Changing a nanobody against a bacterial acetyltransferase

The target is [ribosomal protein bS18]-alanine N-acetyltransferase, a bacterial enzyme that acetylates the N-terminus of a ribosomal protein. Its site spans several strands, with aromatic, aliphatic and charged side chains, and extends onto neighbouring loops and a helix.

Target sequence: MEAGDIDEVLEIERESFPKPWTRPMFEGELKNPVAFSYTLTLRPREGVVEIGGYCVLWVVHGEGHILNIAVNPKYRGKGVATRLLSLMLALMKRNMVYEVFLEVRVSNEVARGLYRKFGFRESFVRKNYYGDEDAIVMVLDL

The binder is a nanobody of 113 residues, with starting sequence: EVQLVESGGGVVQPGGSLRLSCVASRISLRLFAIAWYRQTPGNQRDWLATIFIRGSTAYADSVKGRFTVSRDNAKNTVYLQMNSLRPEDTALYYCRDIYGEYWGQGTLVTVSS

This is the structural model for those sequences.
């Protein structure tokens, strides 16, 4: 992810989350030394390049944290989330990560199902974390 | 929504020490990864340190060896111990859950003679 991607990333972010990240939050992660920010770009036709999805993750001392992952609504159901997650986990494994964390809304059954297919397990619940809903912390041992 | 409150800021001489506190209402901080940031006027917030759920810690190079992040589960508090303070450490300091979007009002640290 580059600074020039953030306008397009913010459009996807606002369509994907009830409480979207702000521009300063994405910009902050680009300069954060423990953060990795990626875009998956697609070429639907010649001369056209679009962001299919993006992610932000932290890698510190054998721990990985998936802070944000989103798929462009135009490309839902086309394996973009699976590709992003595979790339993130491969990066984490190369960086000697042995435990990966993420948080997900209890109601997000699609995301929870995807994470379970990758071997994430539900570890604990944070009651009222979002104010309107509980969060589930999911953990993967690598 | 999770809200965190920073405190413990003040005025201190160069070479001095301060201990900042990060507290939360209605949640247990033992289940959170909490990061400290600071901000000077006209600049974005800079990441300083994180304490993770399992208790491991990470630091930015600018503060490594001088600052220590810790958690006291009995008091439901995350601390930032700041030693060997310099004038360039003068800033507004924030704590944040690394997964969250919330920013508190911060606590002001002024390092001056």
């Amino acid at each position: 992810m580059e600074a020039g991607d953030i306008d397009e990333v913010l459009e996807i972010e606002r369509e994907s989350f009830p409480k979207p990240w702000t521009r300063p939050m994405f910009e902050g992660e680009l300069k954060n030394p423990v953060a990795f920010s990626y875009t998956l770009t697609l070429r639907p036709r010649e001369g056209v390049v679009e962001i299919g999805g993006y992610c932000v993750l932290w890698v510190v001392h054998g721990e990985g944290h998936i802070l944000n992952i989103a798929v462009n609504p135009k490309y839902r159901g086309k394996g973009v989330a699976t590709r992003l997650l595979s790339l993130m986990l491969a990066l984490m494994k190369r960086n000697m990560v042995y435990e990966v964390f993420l948080e997900v809304r209890v109601s997000n059954e699609v995301a929870r199902g995807l994470y379970r297919k990758f071997g994430f397990r539900e570890s604990f619940v944070r009651k009222n974390y979002y104010g309107d809903e509980d969060a589930i912390v999911m953990v993967l041992d690598l | 929504e999770v809200q965190l409150v920073e405190s413990g800021g003040g005025v201190v001489q160069p070479g001095g020490s301060l201990r900042l506190s990060c507290v939360a209402s209605r949640i247990s901080l033992r289940l959170f990864a909490i990061a400290w940031y600071r901000q000077t006027p006209g600049n974005q917030r800079d990441w300083l340190a994180t304490i993770f759920i399992r208790g491991s810690t990470a630091y930015a190079d600018s503060v490594k060896g001088r600052f220590t992040v810790s958690r006291d589960n009995a008091k439901n508090t995350v601390y930032l111990q700041m030693n060997s303070l310099r004038p360039e450490d003068t800033a507004l300091y924030y704590c944040r859950d690394i997964y969250g979007e919330y920013w508190g009002q911060g606590t002001l640290v002024t390092v001056s003679s």

Residues are numbered sequentially along each chain, without an antibody numbering scheme. All structures here are computed, and every shift in binding is likewise a prediction rather than a measurement. Each step makes one change to the baseline, the best design so far.

The first step is I98L in the binder's CDR3, where isoleucine rests against the target's W58, H65 and L67. The result is a large predicted loss, and no reliable binding pose emerges. Leucine has the same volume but branches farther from the backbone, so shape probably matters here.

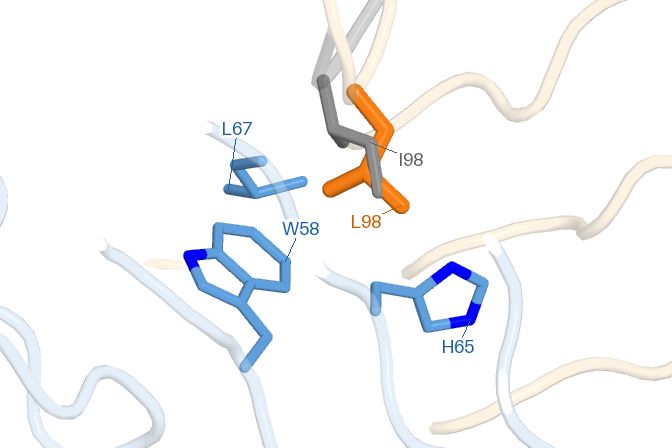
The binder's I98L near the target's W58, H65 and L67, with the old side chain gray, the new one orange and target residues blue. Only one of the repeated predictions is pictured each time, with dashes for its possible hydrogen bonds; the text follows the consensus of the predictions, so the two can differ.

In CDR1, F32Y adds a hydroxyl to a ring that lies against the target's R126 and Y129. The variant is predicted to bind more tightly and becomes the baseline. Tyrosine gives up Y129 but stays against R126 and hydrogen-bonds to it, a plausible source of the gain. Elsewhere, the binder's E1 and I53 form backbone hydrogen bonds to the target's Y129 and E63, while its S56 and T57 lose bonds to the target's E63 and H61.

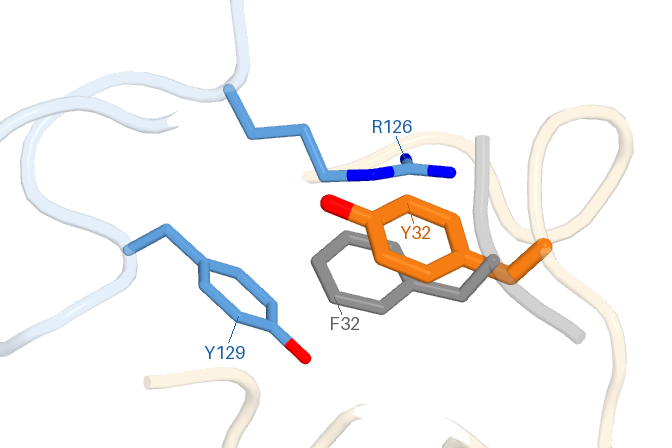
The binder's F32Y beside the target's R126 and Y129.

Y32W replaces that tyrosine, and its bond to the target's R126, with a larger ring system. This is predicted to impair binding severely. Tryptophan touches the target's R126 and Y129, but the hydrogen bond is gone, and the extra bulk may disturb the surrounding fit.

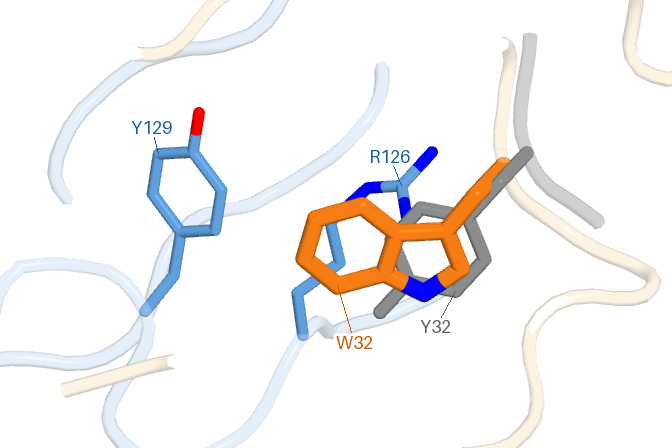
The binder's Y32W beside the target's R126 and Y129.

Y32K puts a flexible, positive side chain in place of the same tyrosine. Again there is a large predicted loss. Lysine still reaches the target's R126 but makes no hydrogen bond to it, and the like charges probably repel.

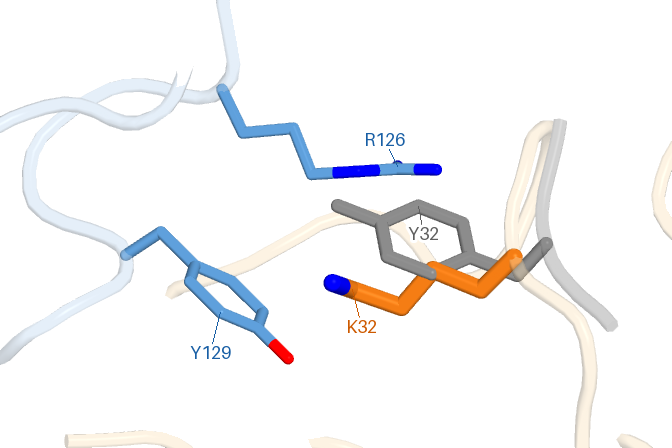
The binder's Y32K with the target's R126 and Y129.

Back in CDR3, I98Y introduces an aromatic ring where isoleucine meets the target's W58, H65 and L67. The variant is predicted to bind far more weakly and has no dependable pose. Tyrosine presumably fits poorly in a space suited to a compact side chain.

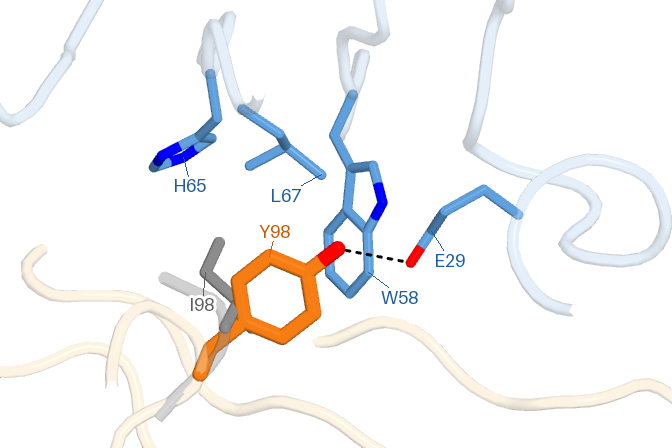
The binder's I98Y among the target's E29, W58, H65 and L67.

F52K changes a CDR2 phenylalanine that lies across the target's W58, V60, E63 and H65. A large predicted loss follows, with no trustworthy pose. Although lysine could in principle pair with E63, it probably cannot replace a flat ring on this largely nonpolar patch.

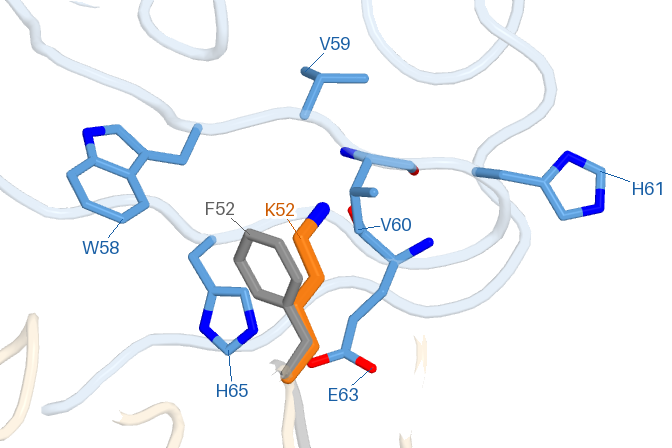
The binder's F52K, laid onto the earlier design's pose, near the target's W58, V60, E63 and H65.

I98W places the largest side chain at the binder position facing the target's W58, H65 and L67. It is predicted to impair binding greatly, and the pose is again uncertain. Together with leucine and tyrosine, this suggests that hydrophobicity cannot substitute for isoleucine's shape.

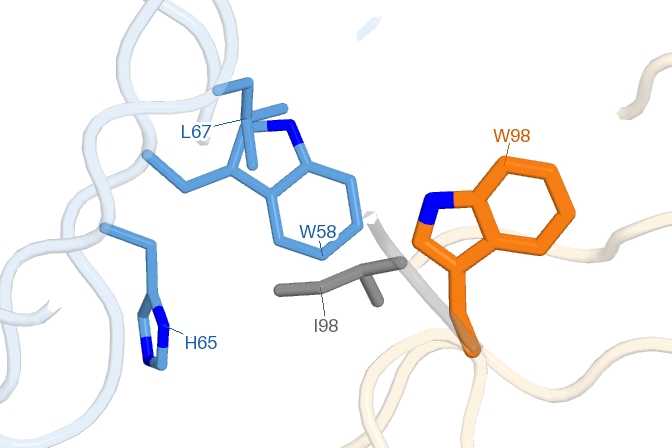
The binder's I98W near the target's W58, H65 and L67.

The next change is I53K in CDR2. Isoleucine touches the target's H65 and F101, and its backbone hydrogen-bonds to the target's E63. The variant is predicted to bind much more weakly. Of those partners lysine keeps only F101, suggesting that a long, unbranched chain holds this loop less well.

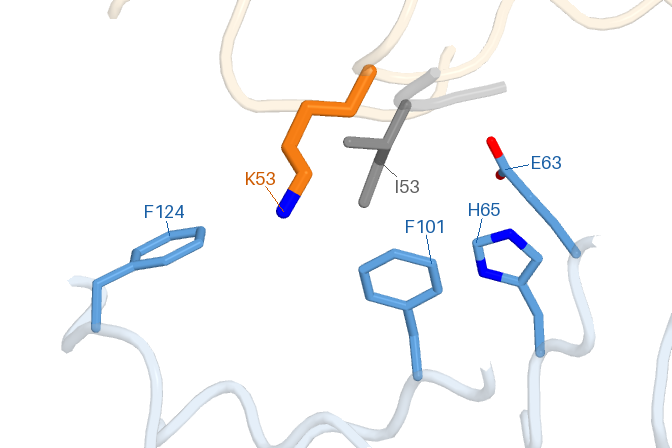
The binder's I53K with the target's E63, H65, F101 and F124.

L31F enlarges a CDR1 residue that sits against the target's F124 and bonds through its backbone to the target's R126. The predicted loss is large. Phenylalanine preserves both interactions, so the local contacts do not explain it. The ring may displace nearby loops, since the binder's I53 loses its hold on the target's E63 and H65.

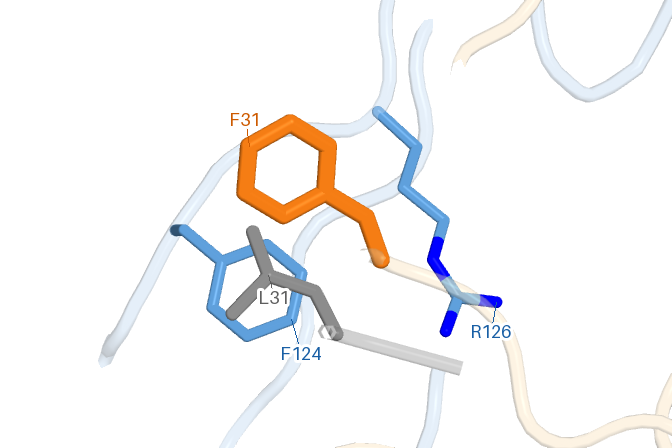
The binder's L31F beside the target's F124 and R126.

The following step repeats I98L, now with Y32 in the binder, at the same contact with the target's W58, H65 and L67. Once more the variant is predicted to bind far more weakly, without a reliable pose. The apparent preference for isoleucine holds in both backgrounds.

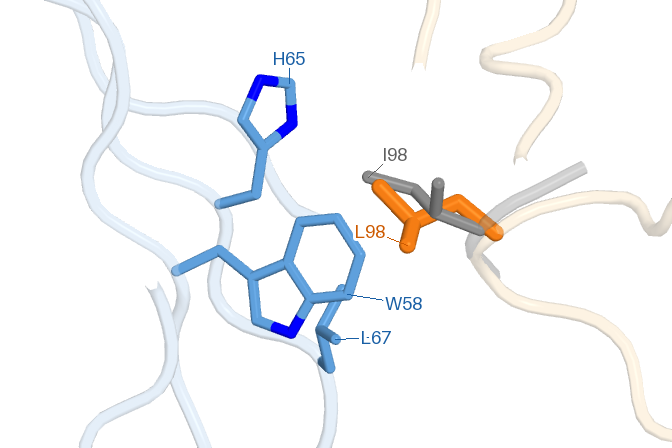
The binder's I98L with the target's W58, H65 and L67.

S56G removes a CDR2 side chain from a residue that, in the baseline, hydrogen-bonds to the backbone of the target's H61. This brings a predicted gain and is carried forward. Glycine makes no lasting contact with the target, so contacts do not account for the improvement. Its backbone freedom may let the loop settle more comfortably.

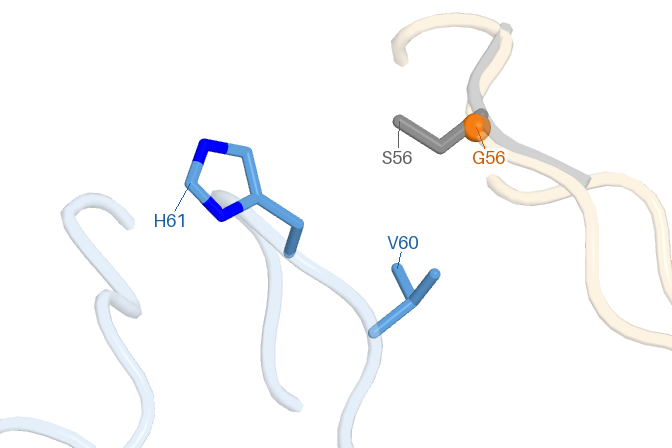
The binder's S56G near the target's V60 and H61.

E101K reverses a charge in CDR3, where glutamate only grazes the target's K19, P20 and W21. The change is predicted to improve binding and joins the baseline. Lysine hydrogen-bonds to the backbone of the target's K19 and lies along K19, W21 and M25, while the binder's Y99 gains a backbone bond to the target's Y129. Lysine beside lysine might seem unfavorable, but a long chain can offer nonpolar surface while its amino group seeks a backbone carbonyl, which probably helps here.

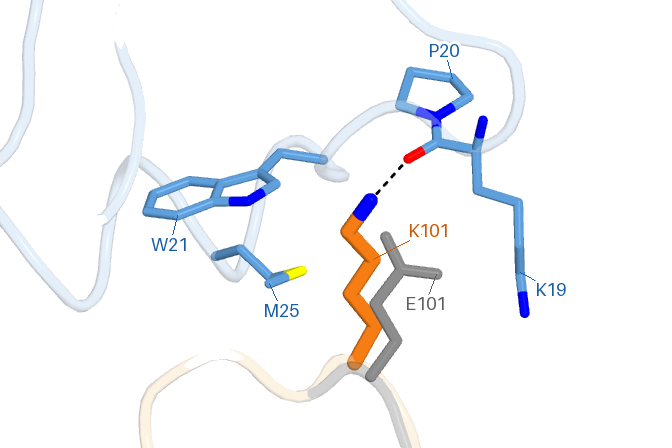
The binder's E101K with the target's K19, P20, W21 and M25.

A35G deletes a CDR1 methyl group that touches the target's W58. The outcome is a large predicted loss. Glycine has no stable contact with the target, and it may both leave a gap and loosen the binder's own structure.

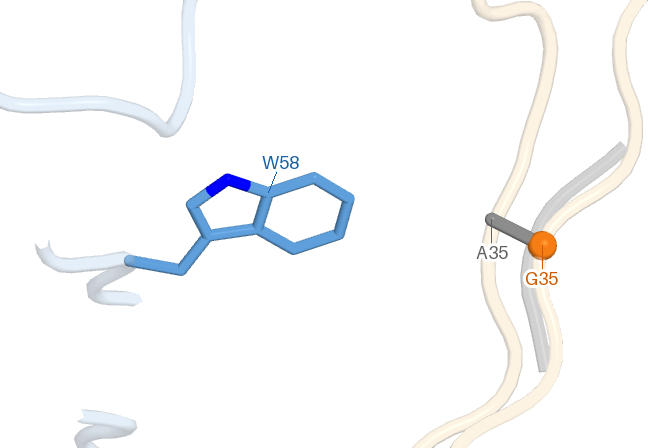
The binder's A35G beside the target's W58.

G100Y adds a ring to a CDR3 residue whose backbone hydrogen-bonds to the target's Y129. The variant is predicted to bind more weakly. Tyrosine keeps the bond and adds packing against Y129, but the binder's E1 and Y99 lose their backbone bonds to that residue, and its D46 loses a salt bridge to the target's K31. Making room for the ring seems to cost more than it returns.

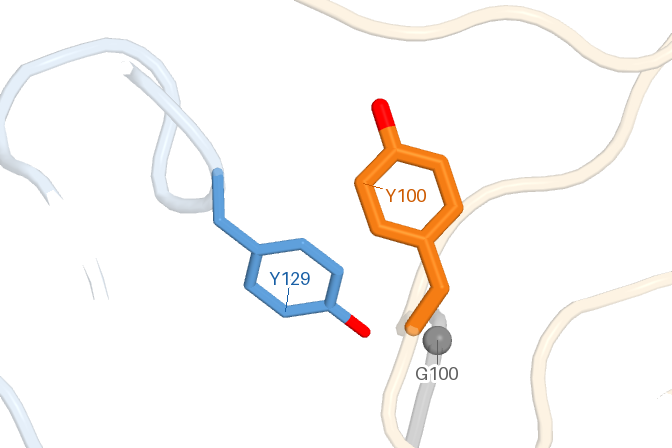
The binder's G100Y beside the target's Y129.

R96I changes a CDR3 arginine that only brushes the target's M25. It is predicted to impair binding sharply. Isoleucine makes no persistent contact, and losing so faint a touch hardly explains the result. Arginine may instead support the binder's shape, since without it the binder's E1, A35 and Q44 lose contacts with the target's Y129, W58 and P24, respectively.

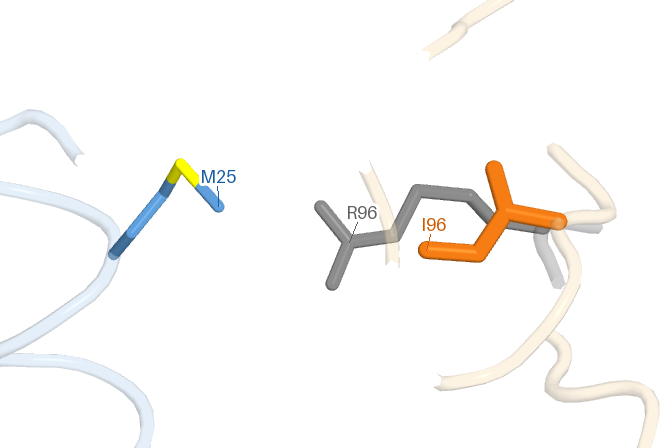
The binder's R96I near the target's M25.

I53M returns to the CDR2 isoleucine that engages the target's E63, H65 and F101. The result is a predicted loss. Like lysine, methionine retains only F101. Because it is uncharged, the shared problem is probably the loss of isoleucine's compact, branched shape.

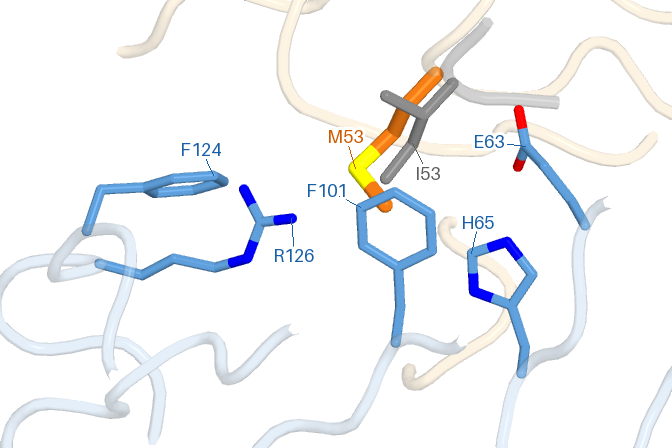
The binder's I53M with the target's E63, H65, F101, F124 and R126.

The best design combines F32Y, S56G and E101K. It has a confidently modelled interface and is predicted to bind far more tightly than the start.

Its sequence is: EVQLVESGGGVVQPGGSLRLSCVASRISLRLYAIAWYRQTPGNQRDWLATIFIRGGTAYADSVKGRFTVSRDNAKNTVYLQMNSLRPEDTALYYCRDIYGKYWGQGTLVTVSS

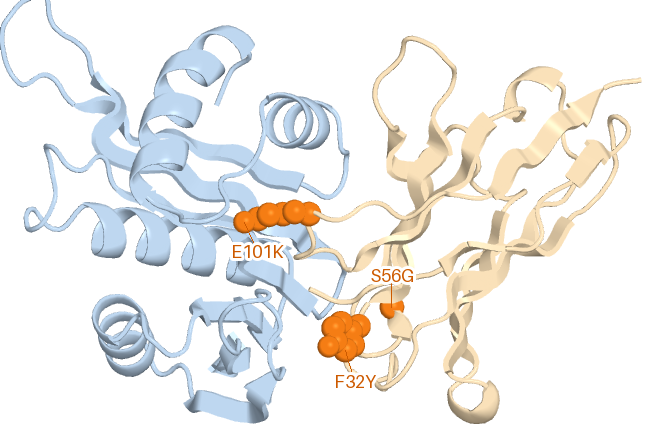
The whole final complex, with the target pale blue, the binder pale orange and side chains that differ from the start as orange spheres.

The predictions favor a binder that covers the target's strand surface around W58, V60, H65, L67 and F101 with closely fitting nonpolar groups: isoleucine at binder positions 53 and 98, phenylalanine at 52 and alanine at 35. The binder's W47, T50 and Y99 extend this surface, and its D46 and R54 form salt bridges with the target's K31 and E99, though none of these was varied.

Around the target's F124 and R126, the predictions favor leucine at binder position 31 and tyrosine at 32, although in the final model that tyrosine only packs against R126, without the hydrogen bond. They also favor lysine at binder position 101, reaching the target's K19, W21 and M25, along with glycine at 56 and 100 and arginine at 96. The changes to avoid are reshaping either isoleucine, placing lysine at 32, 52 or 53, adding bulk at 31, 32 or 100, and assuming that a residue with little target contact is free to replace.